A site that combines an exposed strand with helices rich in both aliphatic and charged residues poses a mixed chemical problem: a binder must satisfy backbone hydrogen bonds and cover nonpolar surface without burying unpaired charges. Such a site, on a plasmid stabilization system protein from Bacillales (possibly a single domain of it), was the target of a 123-residue nanobody. All structures and binding effects described here were predicted by computation, and none was measured.

Target sequence: MYDLKIDKQAAMYLKKADELTRKKLINALTELAEAPFSDPNVKRLKGYTDLFRKRVGDFRIIFEINQGNLIVLILKIGSPSDIYKK

Starting nanobody: QLQLVESGGGLVQPGGSLRLSCEASGFTDFTLGEGWYRQAPGKQRELVAFIGVDGLTDYADSVKGRFTISRDNAKNTVYLQMNSLRPEDTAIYYCAKLVLEPEGESEYMARYWGKGTPVTVSS

Predicted structure:
Amino acid sequence: MYDLKIDKQAAMYLKKADELTRKKLINALTELAEAPFSDPNVKRLKGYTDLFRKRVGDFRIIFEINQGNLIVLILKIGSPSDIYKK
Amino acid sequence: QLQLVESGGGLVQPGGSLRLSCEASGFTDFTLGEGWYRQAPGKQRELVAFIGVDGLTDYADSVKGRFTISRDNAKNTVYLQMNSLRPEDTAIYYCAKLVLEPEGESEYMARYWGKGTPVTVSS
Repeated sequence: MYDLKIDKQAAMYLKKADELTRKKLINALTELAEAPFSDPNVKRLKGYTDLFRKRVGDFRIIFEINQGNLIVLILKIGSPSDIYKK
Repeated sequence: QLQLVESGGGLVQPGGSLRLSCEASGFTDFTLGEGWYRQAPGKQRELVAFIGVDGLTDYADSVKGRFTISRDNAKNTVYLQMNSLRPEDTAIYYCAKLVLEPEGESEYMARYWGKGTPVTVSS
């Protein structure tokens, strides 16, 4: 089981989301913390060694996994157009 | 210290009612949501009712129409009104609070549990 660490901007996205969206994201984040390598909605980002994304309906969660400290670090949450532009 | 204290459990006859309370203390961080879970003997803990930071409620199908979650922010207390109780509602009921805890430029998502309050529905 991994600890969930969330970057400040991703945490703000979660705090500002409407309640139904926030509930979906909370469930998805909990799933990542439990088993990030067994999640069928997780893929490694092409061109990156240590970045992953989890698909949640119309949203994407961008994250890293620190296996040594058992931490899933959430870097970004947003729509596909918001996520992949950068 | 951070605490969640449940009360209001007990023995009740089928068709009866109970009101559970969960008083929170020491929490100063952003609350993502609060809820009631239950665990019957030999079963996994399951979500019964959820209330979000802006008041959106949600219920397990098995309790819809019979249970009502509510919150009194002035008292830092969450309630579960349980009506039309059935023997299958027998379980230990746990209050839970999900928060974002700041740490430097990041936050941790942490879930806190009360100790539980037993509810028995029996003739």

Residues are numbered sequentially along each chain, not by an antibody scheme. A script chose the substitutions, and each variant was made from and compared with the incumbent, the best design up to that point.

## Variant 1: F30L

F30L, in CDR1, sharply decreased predicted affinity and was discarded. Binder F30 had rested against the helical target residue K15, whereas the leucine variant could not be placed reliably on the target. An aromatic ring offers a broad face to the methylene groups of a lysine, which a smaller, branched side chain may not reproduce.

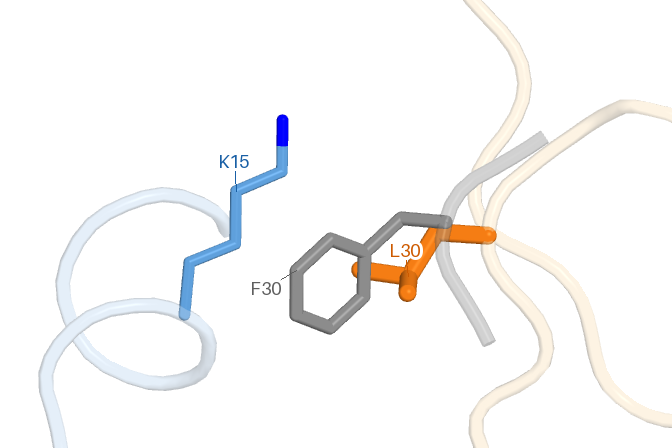
F30L beside target K15, with the old side chain in gray, the new one in orange and target residues in blue. Here and below, any dashes link polar atoms that lie close in one sampled model; the text goes by what most predictions agree on, which may be fewer bonds.

## Variant 2: E107Y

The CDR3 substitution E107Y was predicted to be helpful, and this variant became the incumbent. The glutamate had formed a salt bridge with target K15. Tyrosine kept the main-chain hydrogen bond with target I6 and the contact with target A11, and it both lay against K15 and hydrogen-bonded to it. Engaging the lysine's hydrocarbon stem as well as its tip plausibly outweighed the lost charge pair.

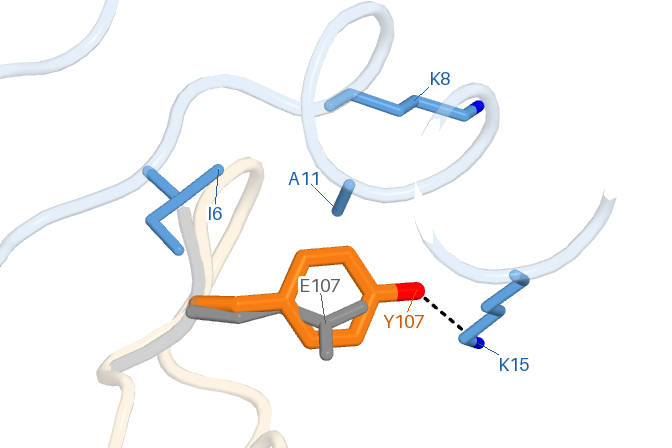
E107Y with target I6, K8, A11 and K15.

## Variant 3: S106T

Computed binding went down with S106T in CDR3, so serine stayed. The serine had contacted K5 on the target strand, while threonine met target I6 instead. Binder L100 and Y107 gained contacts with target A11 and K8, respectively, but Y107 lost both interactions with target K15, and binder Y108 left target D3. The added β-branch may have shifted the loop.

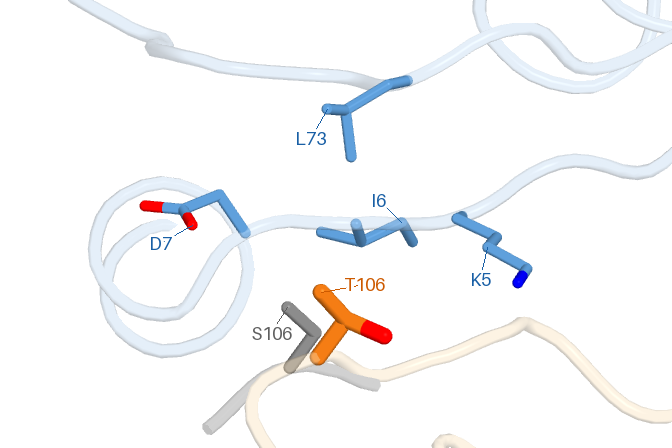
S106T with target K5, I6, D7 and L73.

## Variant 4: F30M and S106A

The variant combining F30M and S106A was expected to be a much weaker binder and was set aside. Binder F30 and S106 had touched target K15 and K5, respectively, and no dependable complex emerged after their replacement. The loss could not be assigned to either substitution alone.

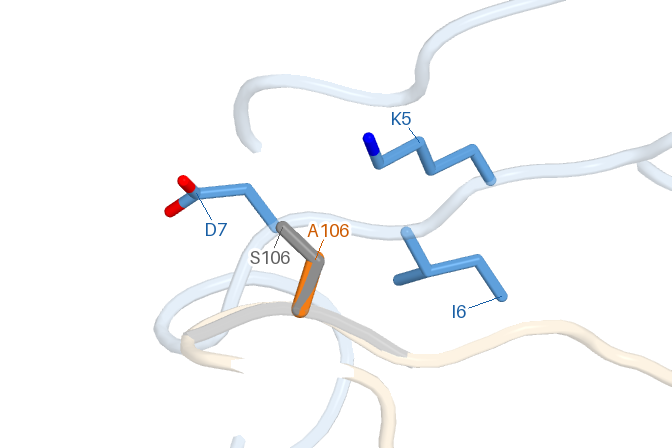
S106A with target K5, I6 and D7.

## Variant 5: G52W

G52W, in CDR2, was far inferior by the score and was rejected. The glycine had only grazed target E19, and with tryptophan the binding geometry became uncertain. There may have been no room for an indole, or the loop may have relied on the conformational freedom of glycine.

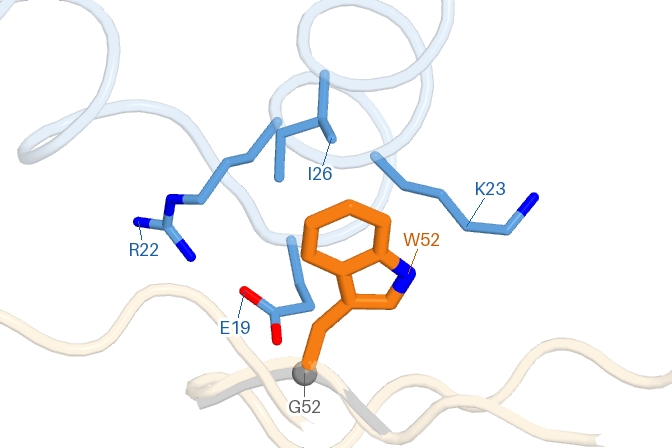
G52W, laid onto the earlier design's pose, with target E19, R22, K23 and I26.

## Variant 6: Y107V

Predicted affinity decreased steeply with Y107V, and the tyrosine was retained. No credible arrangement replaced the one in which Y107 engaged target I6, A11 and K15. Valine suits extended backbones, but it lacks a hydroxyl and was probably too short to cover the lysine.

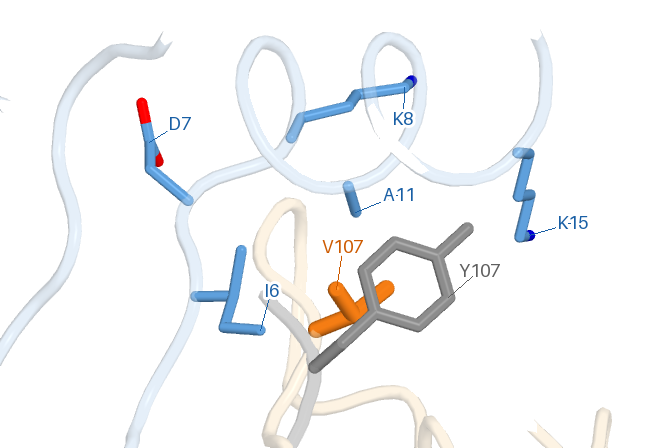
Y107V with target I6, D7, K8, A11 and K15.

## Variant 7: V53D

The CDR2 substitution V53D was predicted to be very harmful and was dropped. Binder V53 had hydrogen-bonded through its backbone to target E19, but the aspartate variant gave no trustworthy model of the complex. Repulsion between the new carboxylate and E19 was one possible cause.

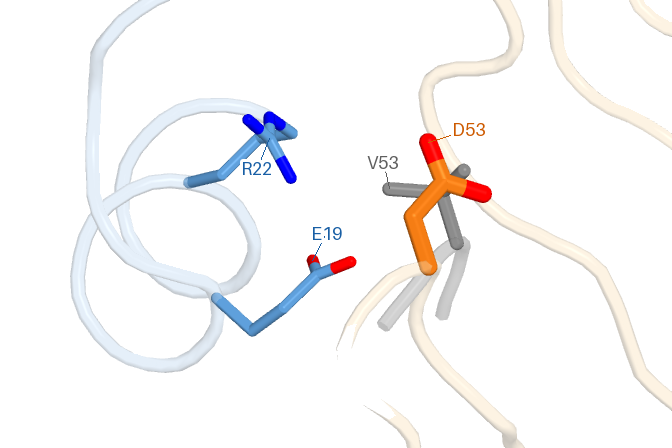
V53D with target E19 and R22.

## Variant 8: S106R

With S106R, computed binding went far down, leaving the incumbent in place. The serine had sat against target K5, and the position of the arginine variant remained unresolved. A long, positively charged side chain next to that lysine could have brought both crowding and repulsion.

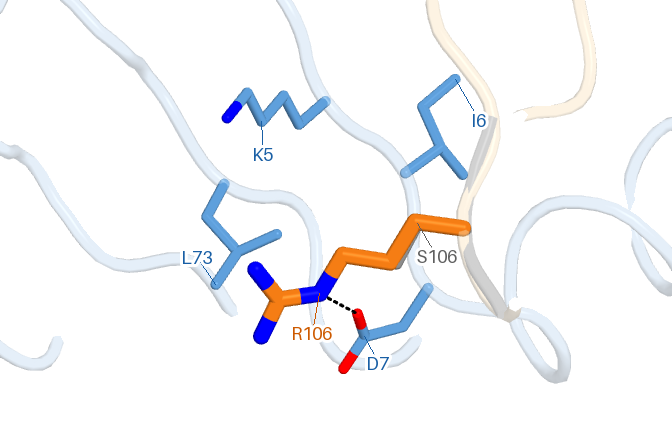
S106R with target K5, I6, D7 and L73.

## Variant 9: G52A and G55R

Together, G52A and G55R greatly decreased predicted affinity, and neither was kept. Binder G52 had been marginally in touch with target E19, and binder G55 had no consistent partner, yet the variant lacked a well-defined binding mode. Direct contacts therefore explained little. One or both glycines may have supported the shape of CDR2.

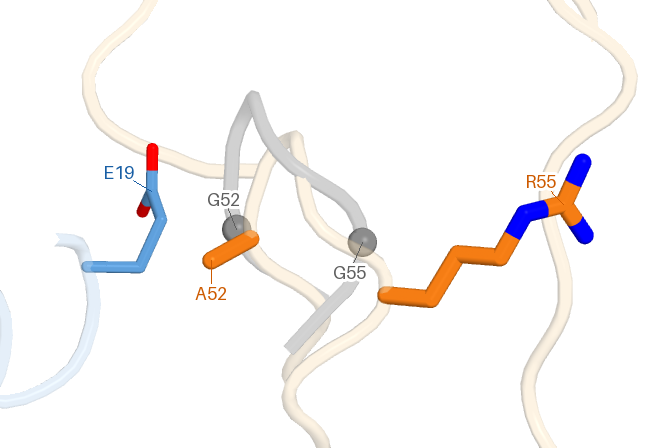
G52A and G55R with target E19.

## Variant 10: L98V and Y107M

The CDR3 pair L98V and Y107M was much inferior by the score and was not carried forward. Binder L98 had covered target I26, and Y107 had covered target A11 and K15; the variant's contacts could not be established with confidence. Shortening the leucine and removing the ring could each have loosened the packing, but this variant did not separate their effects.

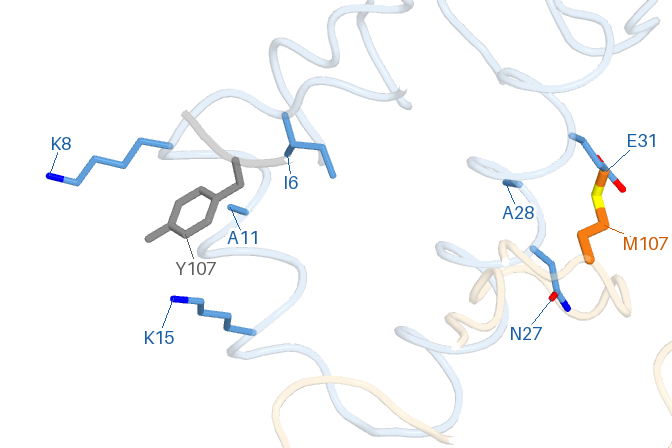
Y107M, laid onto the earlier design's pose, with target I6, K8, A11, K15, N27, A28 and E31.

## Variant 11: D58N

D58N, in CDR2, was expected to give a far weaker binder, so aspartate remained. D58 had lain against target K23 and formed a salt bridge with it. Asparagine did neither and merely brushed target E34, while the contacts of binder D54 with target E19 and binder Y108 with target D3 disappeared. Because the two side chains are almost the same size, the result suggested that the charge helped to position the nanobody.

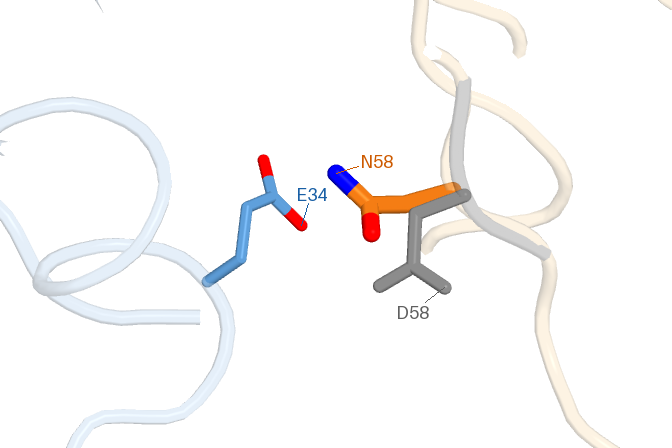
D58N, with the old binder laid onto the new pose, and target E34.

## Variant 12: V53P and E103H

Predicted affinity increased with V53P in CDR2 and E103H in CDR3, and both entered the incumbent. Proline, which has no amide hydrogen, gave up the backbone hydrogen bond to target E19 and only skimmed target E19 and R22. However, the backbones of binder G55 and L56 gained hydrogen bonds to E19. Binder E103 had scarcely reached target K5, and histidine had no persistent contact. Proline may have shaped CDR2 around the target carboxylate, although neither substitution was tested alone.

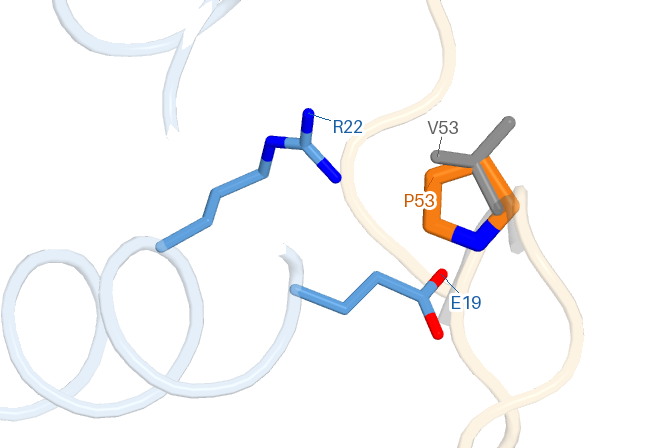
V53P with target E19 and R22.

## Variant 13: D54E

D54E, also in CDR2, was superior by the score and gave the new incumbent. Both aspartate and glutamate leaned on target E19 and hydrogen-bonded to it through the backbone, and both placed a negative charge near it. These unchanged contacts did not explain the gain, though the longer side chain may have accommodated the repulsion more easily.

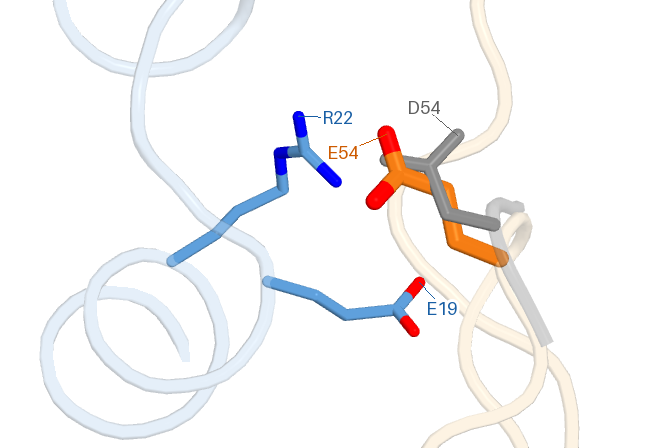
D54E with target E19 and R22.

## Variant 14: Y107M

On its own, Y107M was predicted to be strongly harmful and was rejected. Methionine preserved the main-chain bond with target I6 and the contact with target A11, but lost the packing and hydrogen bond to target K15. Binder L100 also parted from target L14. Since the backbone pairing survived, the tyrosine's advantage appeared to lie in its side chain's fit against the helix.

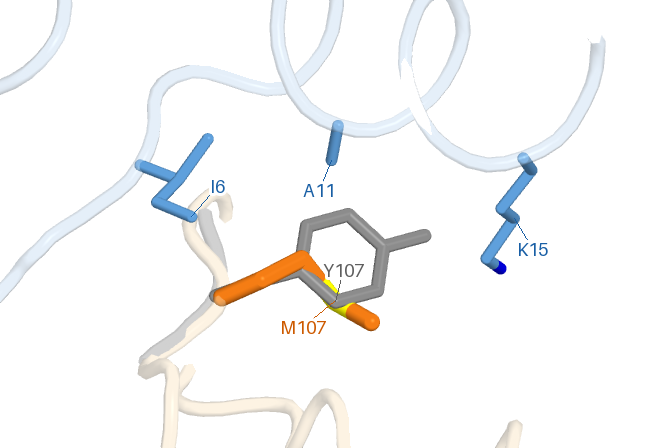
Y107M with target I6, A11 and K15.

## Variant 15: Y108H

Computed binding went down with Y108H in CDR3, and the incumbent stood. Tyrosine had stretched across target D3, L4 and K5, whereas histidine hydrogen-bonded to the backbone of L4. Binder M109 lost its own main-chain bond with L4, binder Y107 its hydrogen bond to target K15, and binder L100 its contact with target L14. Histidine may thus have competed with the strand pairing.

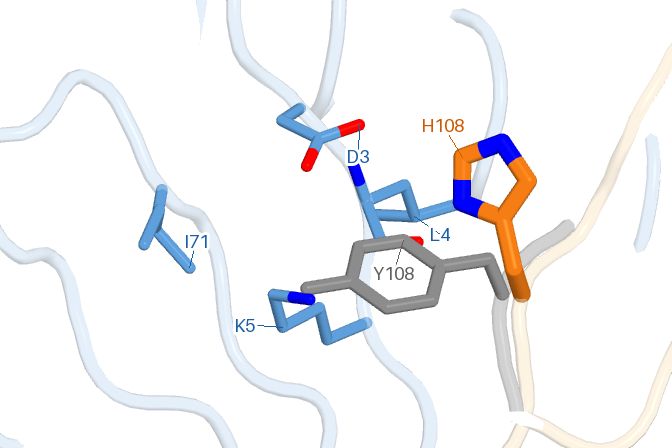
Y108H with target D3, L4, K5 and I71.

## Variant 16: S106E

The S106E variant was expected to be a weaker binder and was not adopted. Unlike serine, which had nestled against target K5, glutamate made only glancing contact with target K5, I6 and L73, and it formed no salt bridge. Binder Y108 also lost its packing against target D3 and L4. The extra bulk apparently cost more than the complementary charge could repay.

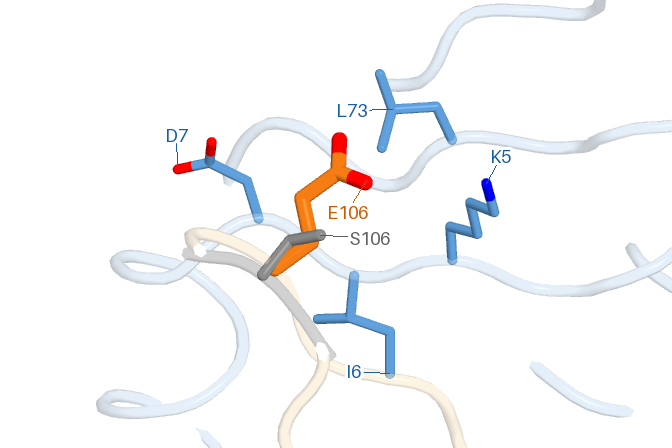
S106E with target K5, I6, D7 and L73.

## Variant 17: Y108V

Y108V was predicted to be harmless but offered no clear gain, so tyrosine was kept. The ring's packing along target D3, L4 and K5 gave way to faint contact with L4 and K5. Binder L100 and S106 lost their contacts with target L14 and K5, respectively, and binder Y107 lost its hydrogen bond to target K15. The neutral outcome was hard to reconcile with these losses. Unlike histidine, however, valine preserved the bond between binder M109 and target L4, which may have mattered more than the ring.

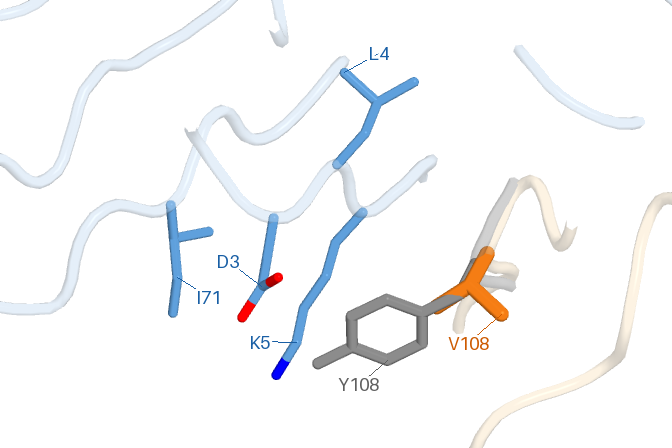
Y108V with target D3, L4, K5 and I71.

## Final design and preferences of the site

The best design was variant 13, which carried V53P, D54E, E103H and E107Y. Its predicted affinity was far higher than that of the starting nanobody, and its interface was modelled with confidence.

Final nanobody: QLQLVESGGGLVQPGGSLRLSCEASGFTDFTLGEGWYRQAPGKQRELVAFIGPEGLTDYADSVKGRFTISRDNAKNTVYLQMNSLRPEDTAIYYCAKLVLEPHGESYYMARYWGKGTPVTVSS

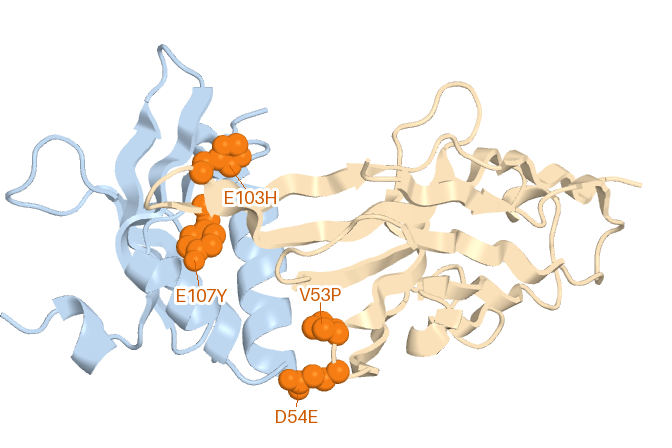
The final complex, with the target in pale blue, the binder in pale orange and the side chains that differ from the start as orange spheres.

The predictions favored a CDR3 that paired with the target strand, through the backbones of binder Y107 and M109 with target I6 and L4. Tyrosine was the preferred side chain tried at binder position 107, probably more for its packing on target K15 than for its hydrogen bond. Position 106 did best with a small serine, while position 108 accepted tyrosine or valine. On the helices, aromatic binder F30 covered target K15 and R22. Binder L32, L98, L100 and M109 supplied further nonpolar packing, although none was varied alone.

In CDR2, the predictions favored a negative charge at position 58 opposite target K23, and glutamate over aspartate at 54. They also favored a loop that offered backbone hydrogen bonds to target E19, as seen with P53 and with glycines at 52 and 55. They disfavored leucine at binder position 30, tryptophan at 52, aspartate at 53, a neutral amide at 58, side chains larger than serine at 106, loss of the ring at 107 and histidine at 108.